User: The target is elongation factor Tu from Enterobacteriaceae: MVPVVTGRVERGIIKVGEEVEIVGIKETAKSTCTGVEMFRKLLDEGRAGENVGVLLRGIKREEIERGQVLAKPGSIKPHTKFESEVYILSKDEGGRHTPFFKGYRPQFYFRTTDVTGTIELPEGVEMVMPGDNIKMVVTLIHPIAMDDGLRFAIREGGRTVGAGVVAKVLG

The starting binder is: RFGRITDPDATYDFRRANGDATYTMRVIAVERLADRRYRNRMRTYDADGRASIDDVVILTARPDGGYRMADRNGDPLQDLDP

Predicted starting complex, target first:
Amino acid sequence: MVPVVTGRVERGIIKVGEEVEIVGIKETAKSTCTGVEMFRKLLDEGRAGENVGVLLRGIKREEIERGQVLAKPGSIKPHTKFESEVYILSKDEGGRHTPFFKGYRPQFYFRTTDVTGTIELPEGVEMVMPGDNIKMVVTLIHPIAMDDGLRFAIREGGRTVGAGVVAKVLG
Amino acid sequence: RFGRITDPDATYDFRRANGDATYTMRVIAVERLADRRYRNRMRTYDADGRASIDDVVILTARPDGGYRMADRNGDPLQDLDP
Repeated sequence: MVPVVTGRVERGIIKVGEEVEIVGIKETAKSTCTGVEMFRKLLDEGRAGENVGVLLRGIKREEIERGQVLAKPGSIKPHTKFESEVYILSKDEGGRHTPFFKGYRPQFYFRTTDVTGTIELPEGVEMVMPGDNIKMVVTLIHPIAMDDGLRFAIREGGRTVGAGVVAKVLG
Repeated sequence: RFGRITDPDATYDFRRANGDATYTMRVIAVERLADRRYRNRMRTYDADGRASIDDVVILTARPDGGYRMADRNGDPLQDLDP
């Protein structure tokens, strides 16, 4: 009986027999990789950027949630708060028709999942117009495995209204 | 701050994210749809007085004096504090 988890390897190389962490959304869990599969072919390892099936000891498929990543222990940590640089799509680009203000609570799309978050605007800034570039601090309701440089989309109801990058992880 | 957003002709000045410009948002029209629910036409002017956004939002009054703001189709946009 061998559970199979399909996903993208985010950091490093995951090899058969090595300990892995399942990071993000939920509390970080540890398991051992017992197999790696790609295109119905067993491999000795899964590399970052590859979509592979990973066999995990003691983890049921139901225990893995969309948005979690598999990583070597200690290679990436879950975070909820970060500084970002974002661009808000103009109306003509298919973005918002109205400005947003303090209290905006969109979805932040990381890799394969949306996570709701709140924003803090820079000192003295009260309004963000469609088409604006802005630095903002984001606090997510669920942690996401991230480091500086991770890109994301800003979404409302599945529609992309902006794009950004993690500039500095804060917590 | 938005407690009077359903007052006709209410005006708000905001500092925009890009630049040092202050934009003015004005309530152009208010239509009461139901108890605590309104359709607002909002117009936002740039620093030169040109209209840059003119759109409709649906507002549902909250007990604290703020509003839930949605687009013209009723899809949520954000909450507005009093």

Reply: Every structure and binding outcome here is a computed prediction, not a measurement.

User: Binder loop residue Asp75 has no steady target contact. Does D75H improve or worsen binding?

Reply: It is predicted to improve it, so this variant becomes the current lead. His75 makes no steady contact either, leaving the gain unexplained.

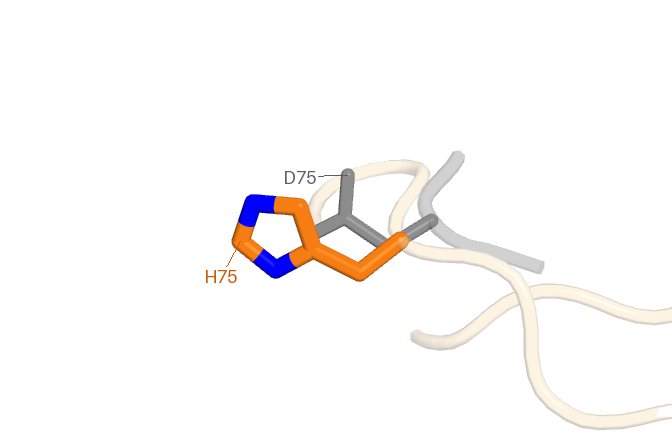
D75H, with no target residue close enough to draw; close-ups show old side chains in gray, new ones in orange and target residues in blue. Throughout, dashed lines are the polar contacts of just the one model drawn; the text goes by what most predictions agree on, which may be fewer bonds.

User: What is the expected outcome of D13N, A17I, D55E and Q78D together? On the target, Asp13 grazes Glu126, Ala17 pairs backbones with Met127 and contacts Val128 and Ile134, and Asp55 hydrogen-bonds to His97. Gln78 hydrogen-bonds to the backbone of Phe101 and Lys102 and rests against Phe101 and Tyr104.

Reply: Binding is predicted to be much weaker, with no reliable pose. Isoleucine may crowd alanine's niche, but no change can be singled out.

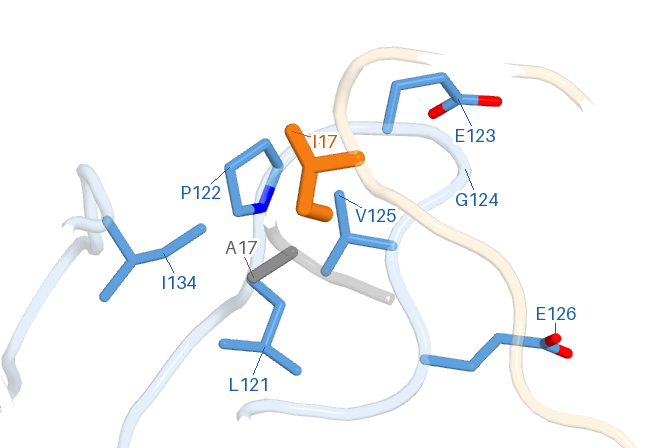
A17I overlaid on the earlier pose, near target Val125, Glu126 and Ile134.

User: Should I expect Q78L alone, at that glutamine beside the target's Phe101 loop, to leave binding intact?

Reply: No, a large loss is expected, with no trustworthy pose. Leucine is similar in size but lacks the amide, suggesting that those hydrogen bonds matter.

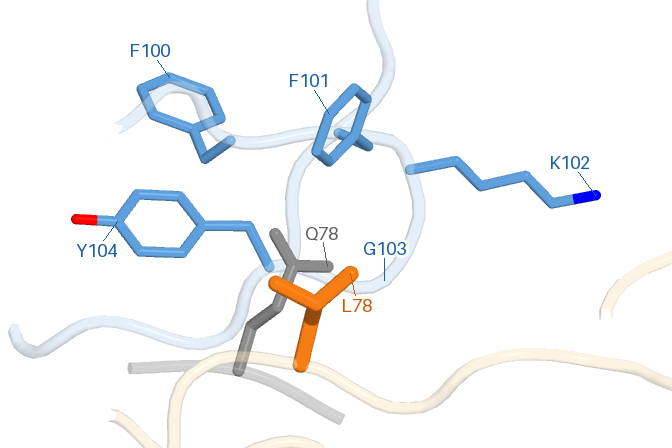
Q78L beside target residues Phe100 to Tyr104.

User: Thr44, in the binder's third strand, just brushes target Pro99. Does T44V help or hurt?

Reply: It helps in the prediction and joins the current lead. Val44 packs against Pro99, and trading a hydroxyl for a methyl probably suits that nonpolar ring.

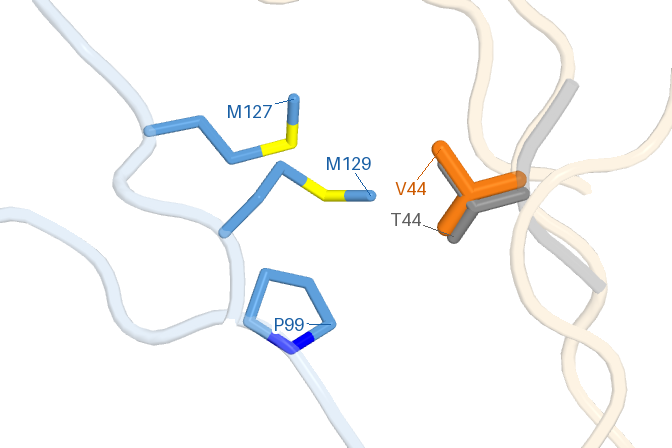
T44V with target Pro99, Met127 and Met129.

User: What is expected from R15M, S52H, L77M and Q78M? On the target, Arg15 touches Gly124 and Glu126 and pairs backbones with Glu126 and Met127. Ser52 grazes Met129, Leu77 skims Arg96, Thr98, Tyr104 and Glu156, and Gln78 holds the Phe101 loop.

Reply: Predicted binding is diminished, so the lead stays. Met15 keeps the backbone pairing, and His52 still grazes target Met129. Met77 contacts target Tyr104 and Glu156 and pairs backbones with Arg105. Met78 lies against the loop without hydrogen bonds, and binder Asp71 nears the like-charged target Glu156. Either could outweigh the added packing.

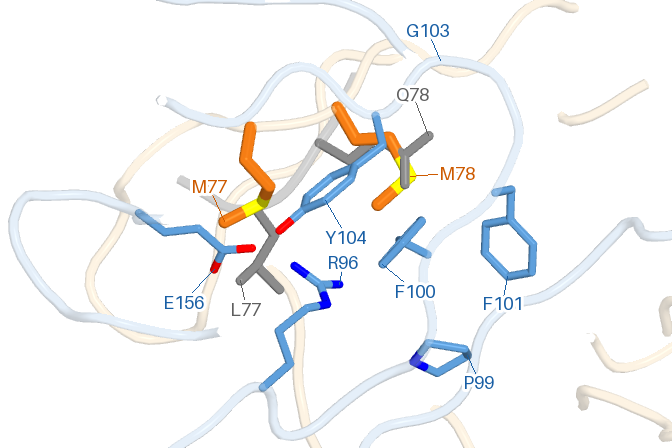
Q78M and L77M near target Phe100, Phe101, Tyr104 and Glu156.

User: Would Q78P, replacing the glutamine bonded to target Phe101 and Lys102, alter binding?

Reply: Yes, it is predicted to be far worse, and no dependable pose emerges. Proline cannot supply the amide's bonds and may also distort the binder's sixth strand.

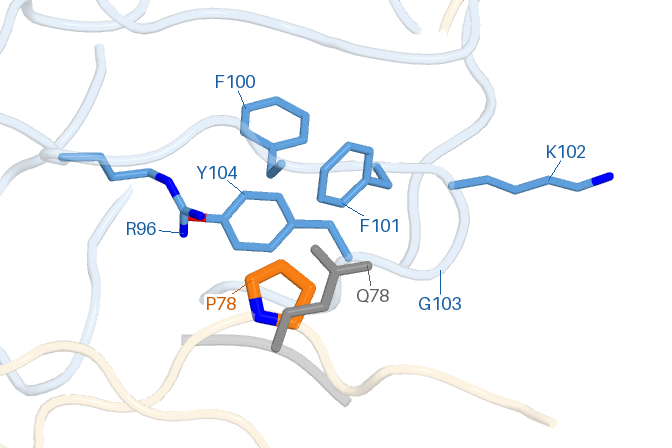
Q78P overlaid on the earlier pose, beside target Phe100 to Tyr104.

User: Ile53, in the binder's fourth strand, sits against target Thr98, Pro99 and Met129. Is I53F better or worse?

Reply: Far worse, by prediction. Phe53 keeps target Met129 but trades Thr98 and Pro99 for His97 and Pro130, while binder Phe2 loses target Phe101. The ring is probably too bulky and shifts the fit.

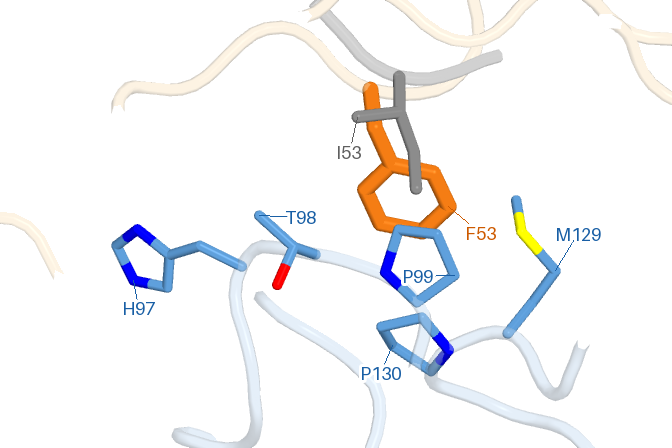
I53F with target His97, Thr98, Pro99, Met129 and Pro130.

User: Tyr23, in the binder's second strand, leans on target Met127. What is the expected result of Y23F?

Reply: The modelled binding is weaker. Phe23 still touches that methionine, so the contacts do not explain why the hydroxyl is preferred.

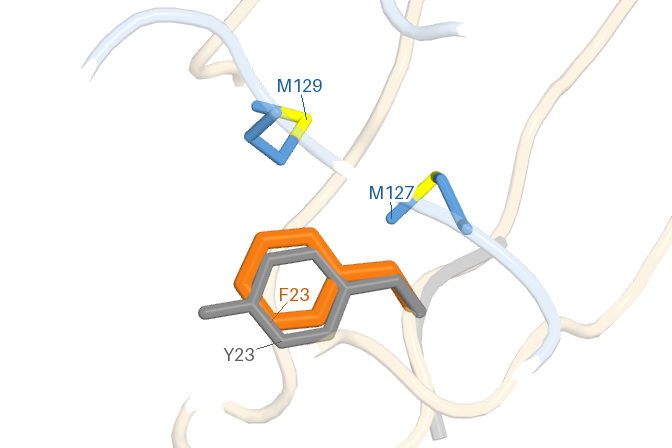
Y23F with target Met127 and Met129.

User: Should R16M, D55M, L77V and Q78V leave binding intact? On the target, Arg16 lies against Met127 and Met129 and forms a salt bridge with Asp132, while Asp55 pairs with Lys91 and His97. Leu77 makes only glancing contacts, and Gln78 bonds to the Phe101 loop.

Reply: No, a steep decline is expected, with no credible pose. Stripping out salt bridges and hydrogen bonds together is the likely cause, though each change's share is unknown.

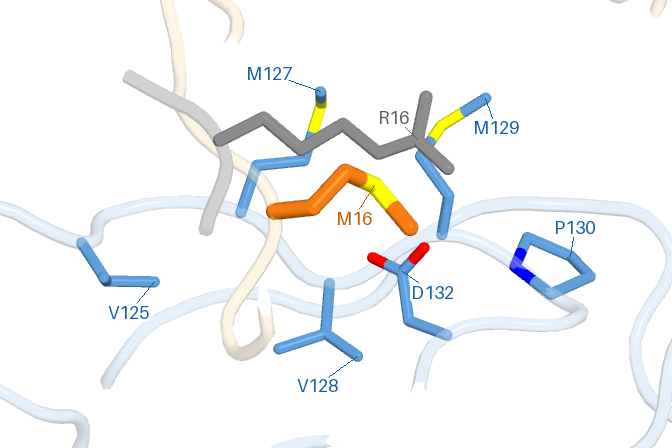
R16M overlaid on the earlier pose, near target Met127, Met129 and Asp132.

User: Do N18E, T22I, S52Q and N73D improve or worsen binding? Loop residue Asn18 lightly touches target Asp132 and Asn133, Ser52 grazes target Met129, and Thr22 and Asn73 have no steady contact.

Reply: They are predicted to improve it, and all enter the current lead. Glu18 hydrogen-bonds to the target's Asn133 backbone and rests against Asp132 despite their like charges. The other new residues remain at or beyond the interface's edge, while binder Val44 gains target Met127. The added contacts may help, but no single change earns the credit.

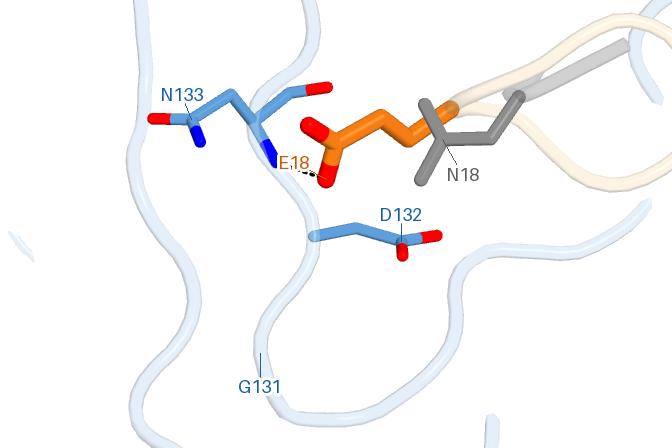
N18E with target Gly131, Asp132 and Asn133.

User: What is expected of F14D, Y23F, D55E and Q78G? On the target, Phe14 contacts Phe101, Glu126 and Met127, Tyr23 covers Met127 and Met129, Asp55 pairs with Lys91 and His97, and Gln78 bonds to the Phe101 loop.

Reply: Binding is expected to be far weaker, with no convincing pose. Asp14 would put a charge on a largely nonpolar patch beside target Glu126, but Y23F already hurts alone and the glutamine is gone too.

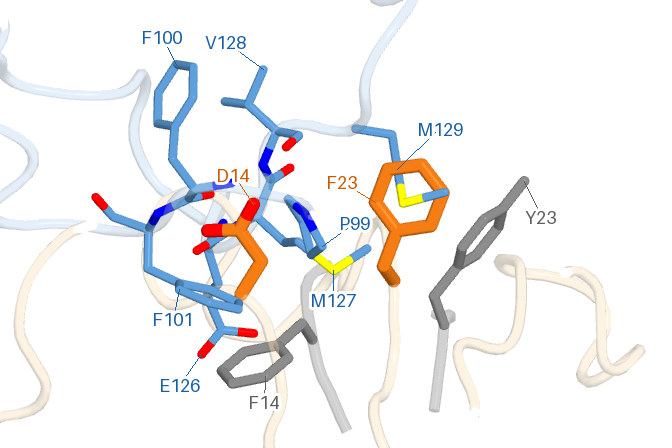
F14D and Y23F overlaid on the earlier pose, near target Phe101, Glu126, Met127 and Met129.

User: Would D13S, R15M, Y23N and Q78M alter binding? Asp13 grazes target Glu126, Arg15 pairs backbones with target Glu126 and Met127, Tyr23 covers the target's methionines, and Gln78 holds its Phe101 loop.

Reply: Yes, predicted binding falls sharply, and the pose is uncertain. R15M and Q78M kept a pose in an earlier variant, so losing the Tyr23 ring may add to the damage, though other positions differ too.

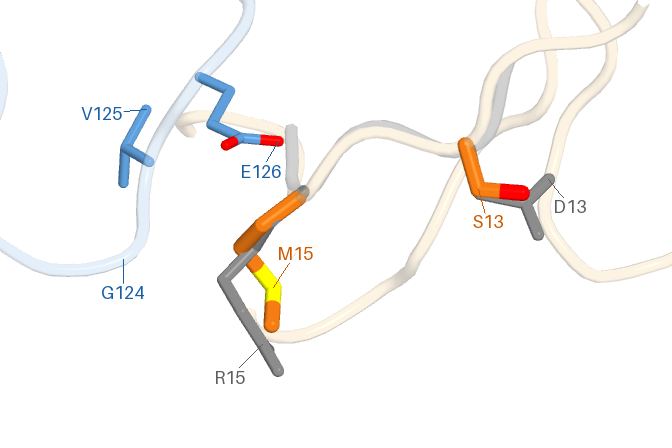
R15M and D13S near target Gly124, Val125 and Glu126.

User: Does Q78Y help or hurt? Besides its hydrogen bonds, Gln78 now touches target Phe101, Gly103 and Tyr104.

Reply: It hurts greatly in the prediction. Tyr78 keeps only the contacts with target Gly103 and Tyr104. Aromatic packing apparently cannot replace the amide's bonds to the backbone.

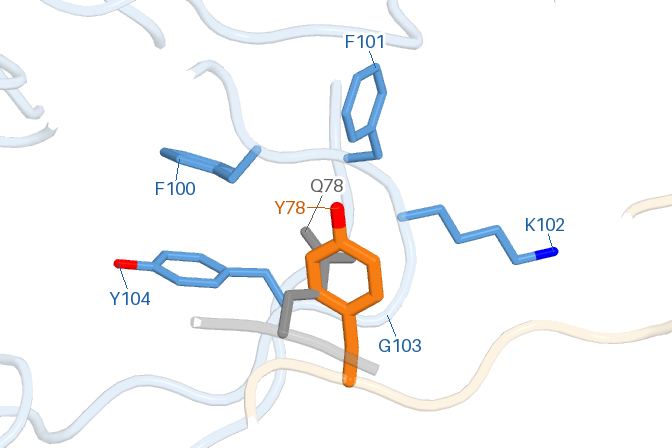
Q78Y beside target Phe100 to Tyr104.

User: What is the expected effect of E18D, shortening the residue that touches target Asp132 and bonds to the Asn133 backbone?

Reply: Predicted binding is about the same, and the lead keeps Glu18. Asp18 retains the hydrogen bond and the like-charged neighbor, suggesting that either length fits.

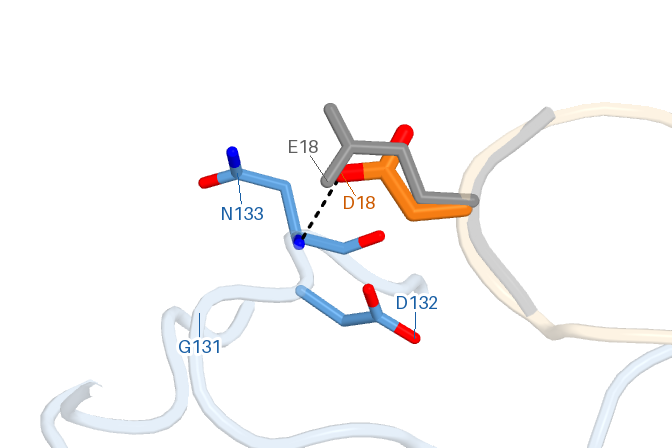
E18D with target Gly131, Asp132 and Asn133.

User: Binder loop residue Phe2 rests on target Phe101. Should F2E leave binding intact?

Reply: No, it is expected to weaken. Glu2 has no steady contact, and binder Arg1 loses its salt bridge with target Glu126. The ring probably holds this end of the chain in place.

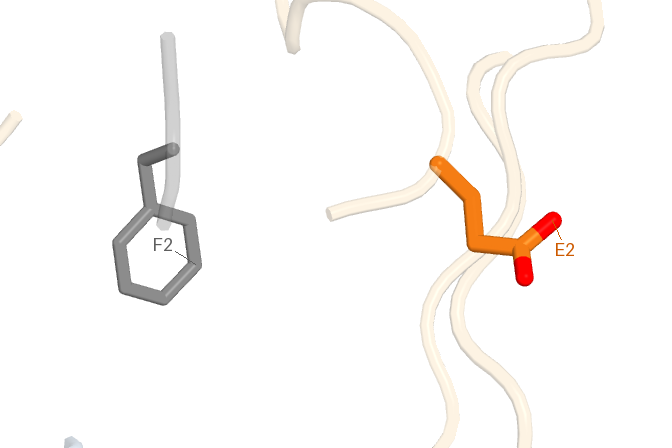
F2E with the old binder overlaid on the new pose, and no target residue close enough to draw.

User: Are E18N, Y23F, R36T and A47P better or worse? Glu18 bonds to target Asn133, Tyr23 covers target Met127 and Met129, and loop residues Arg36 and Ala47 have no steady contact.

Reply: Far worse, by prediction, with no reliable pose. Y23F is unfavorable alone, and proline might reshape its loop, but the effects cannot be separated.

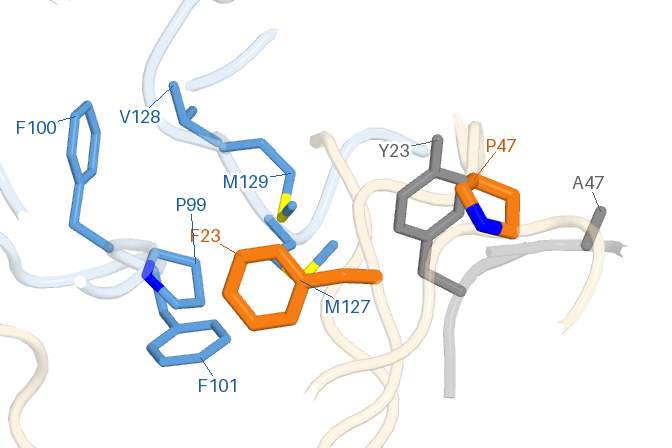
Y23F and A47P overlaid on the earlier pose, near target Pro99, Phe101, Met127 and Met129.

User: Which design is best overall, and what does this target want?

Reply: The best carries D75H, T44V, N18E, T22I, S52Q and N73D, and is predicted to bind far better than the start, with a confidently modelled interface.

Its sequence is: RFGRITDPDATYDFRRAEGDAIYTMRVIAVERLADRRYRNRMRVYDADGRAQIDDVVILTARPDGGYRMADRDGHPLQDLDP

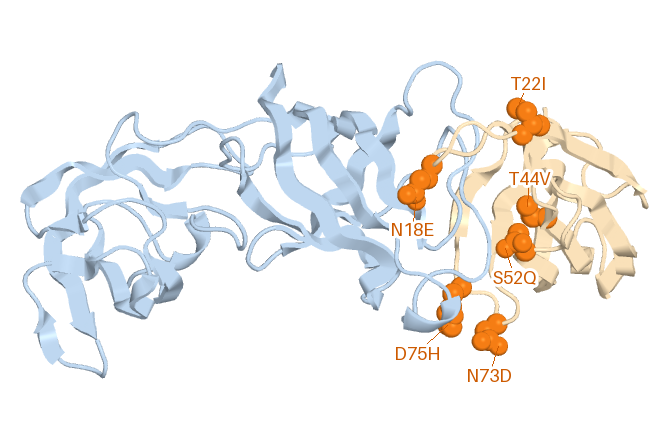
The final complex, with the target pale blue, the binder pale orange and side chains that differ from the start as orange spheres.

The predictions favor a binder whose Arg15 and Ala17 pair backbones with target Glu126 and Met127, beside a nonpolar cluster. In that cluster, binder Phe2, Phe14 and Met25 meet target Phe101, Tyr23 covers target Met127 and Met129, and the compact, branched Val44 and Ile53 fit against target Pro99.

Among polar contacts, the clearest preference is for binder Gln78, whose amide bonds to the target backbone at Phe101 and Lys102. Glutamate or aspartate serves at binder position 18, reaching the target's Asn133 backbone. Salt bridges link binder Arg1, Arg16 and Asp55 to target Glu126, Asp132 and Lys91, respectively, though none is tested alone.

The predictions argue against replacing binder Gln78, putting a bulky ring at position 53, removing the hydroxyl of Tyr23 or exchanging Phe2 for an acid.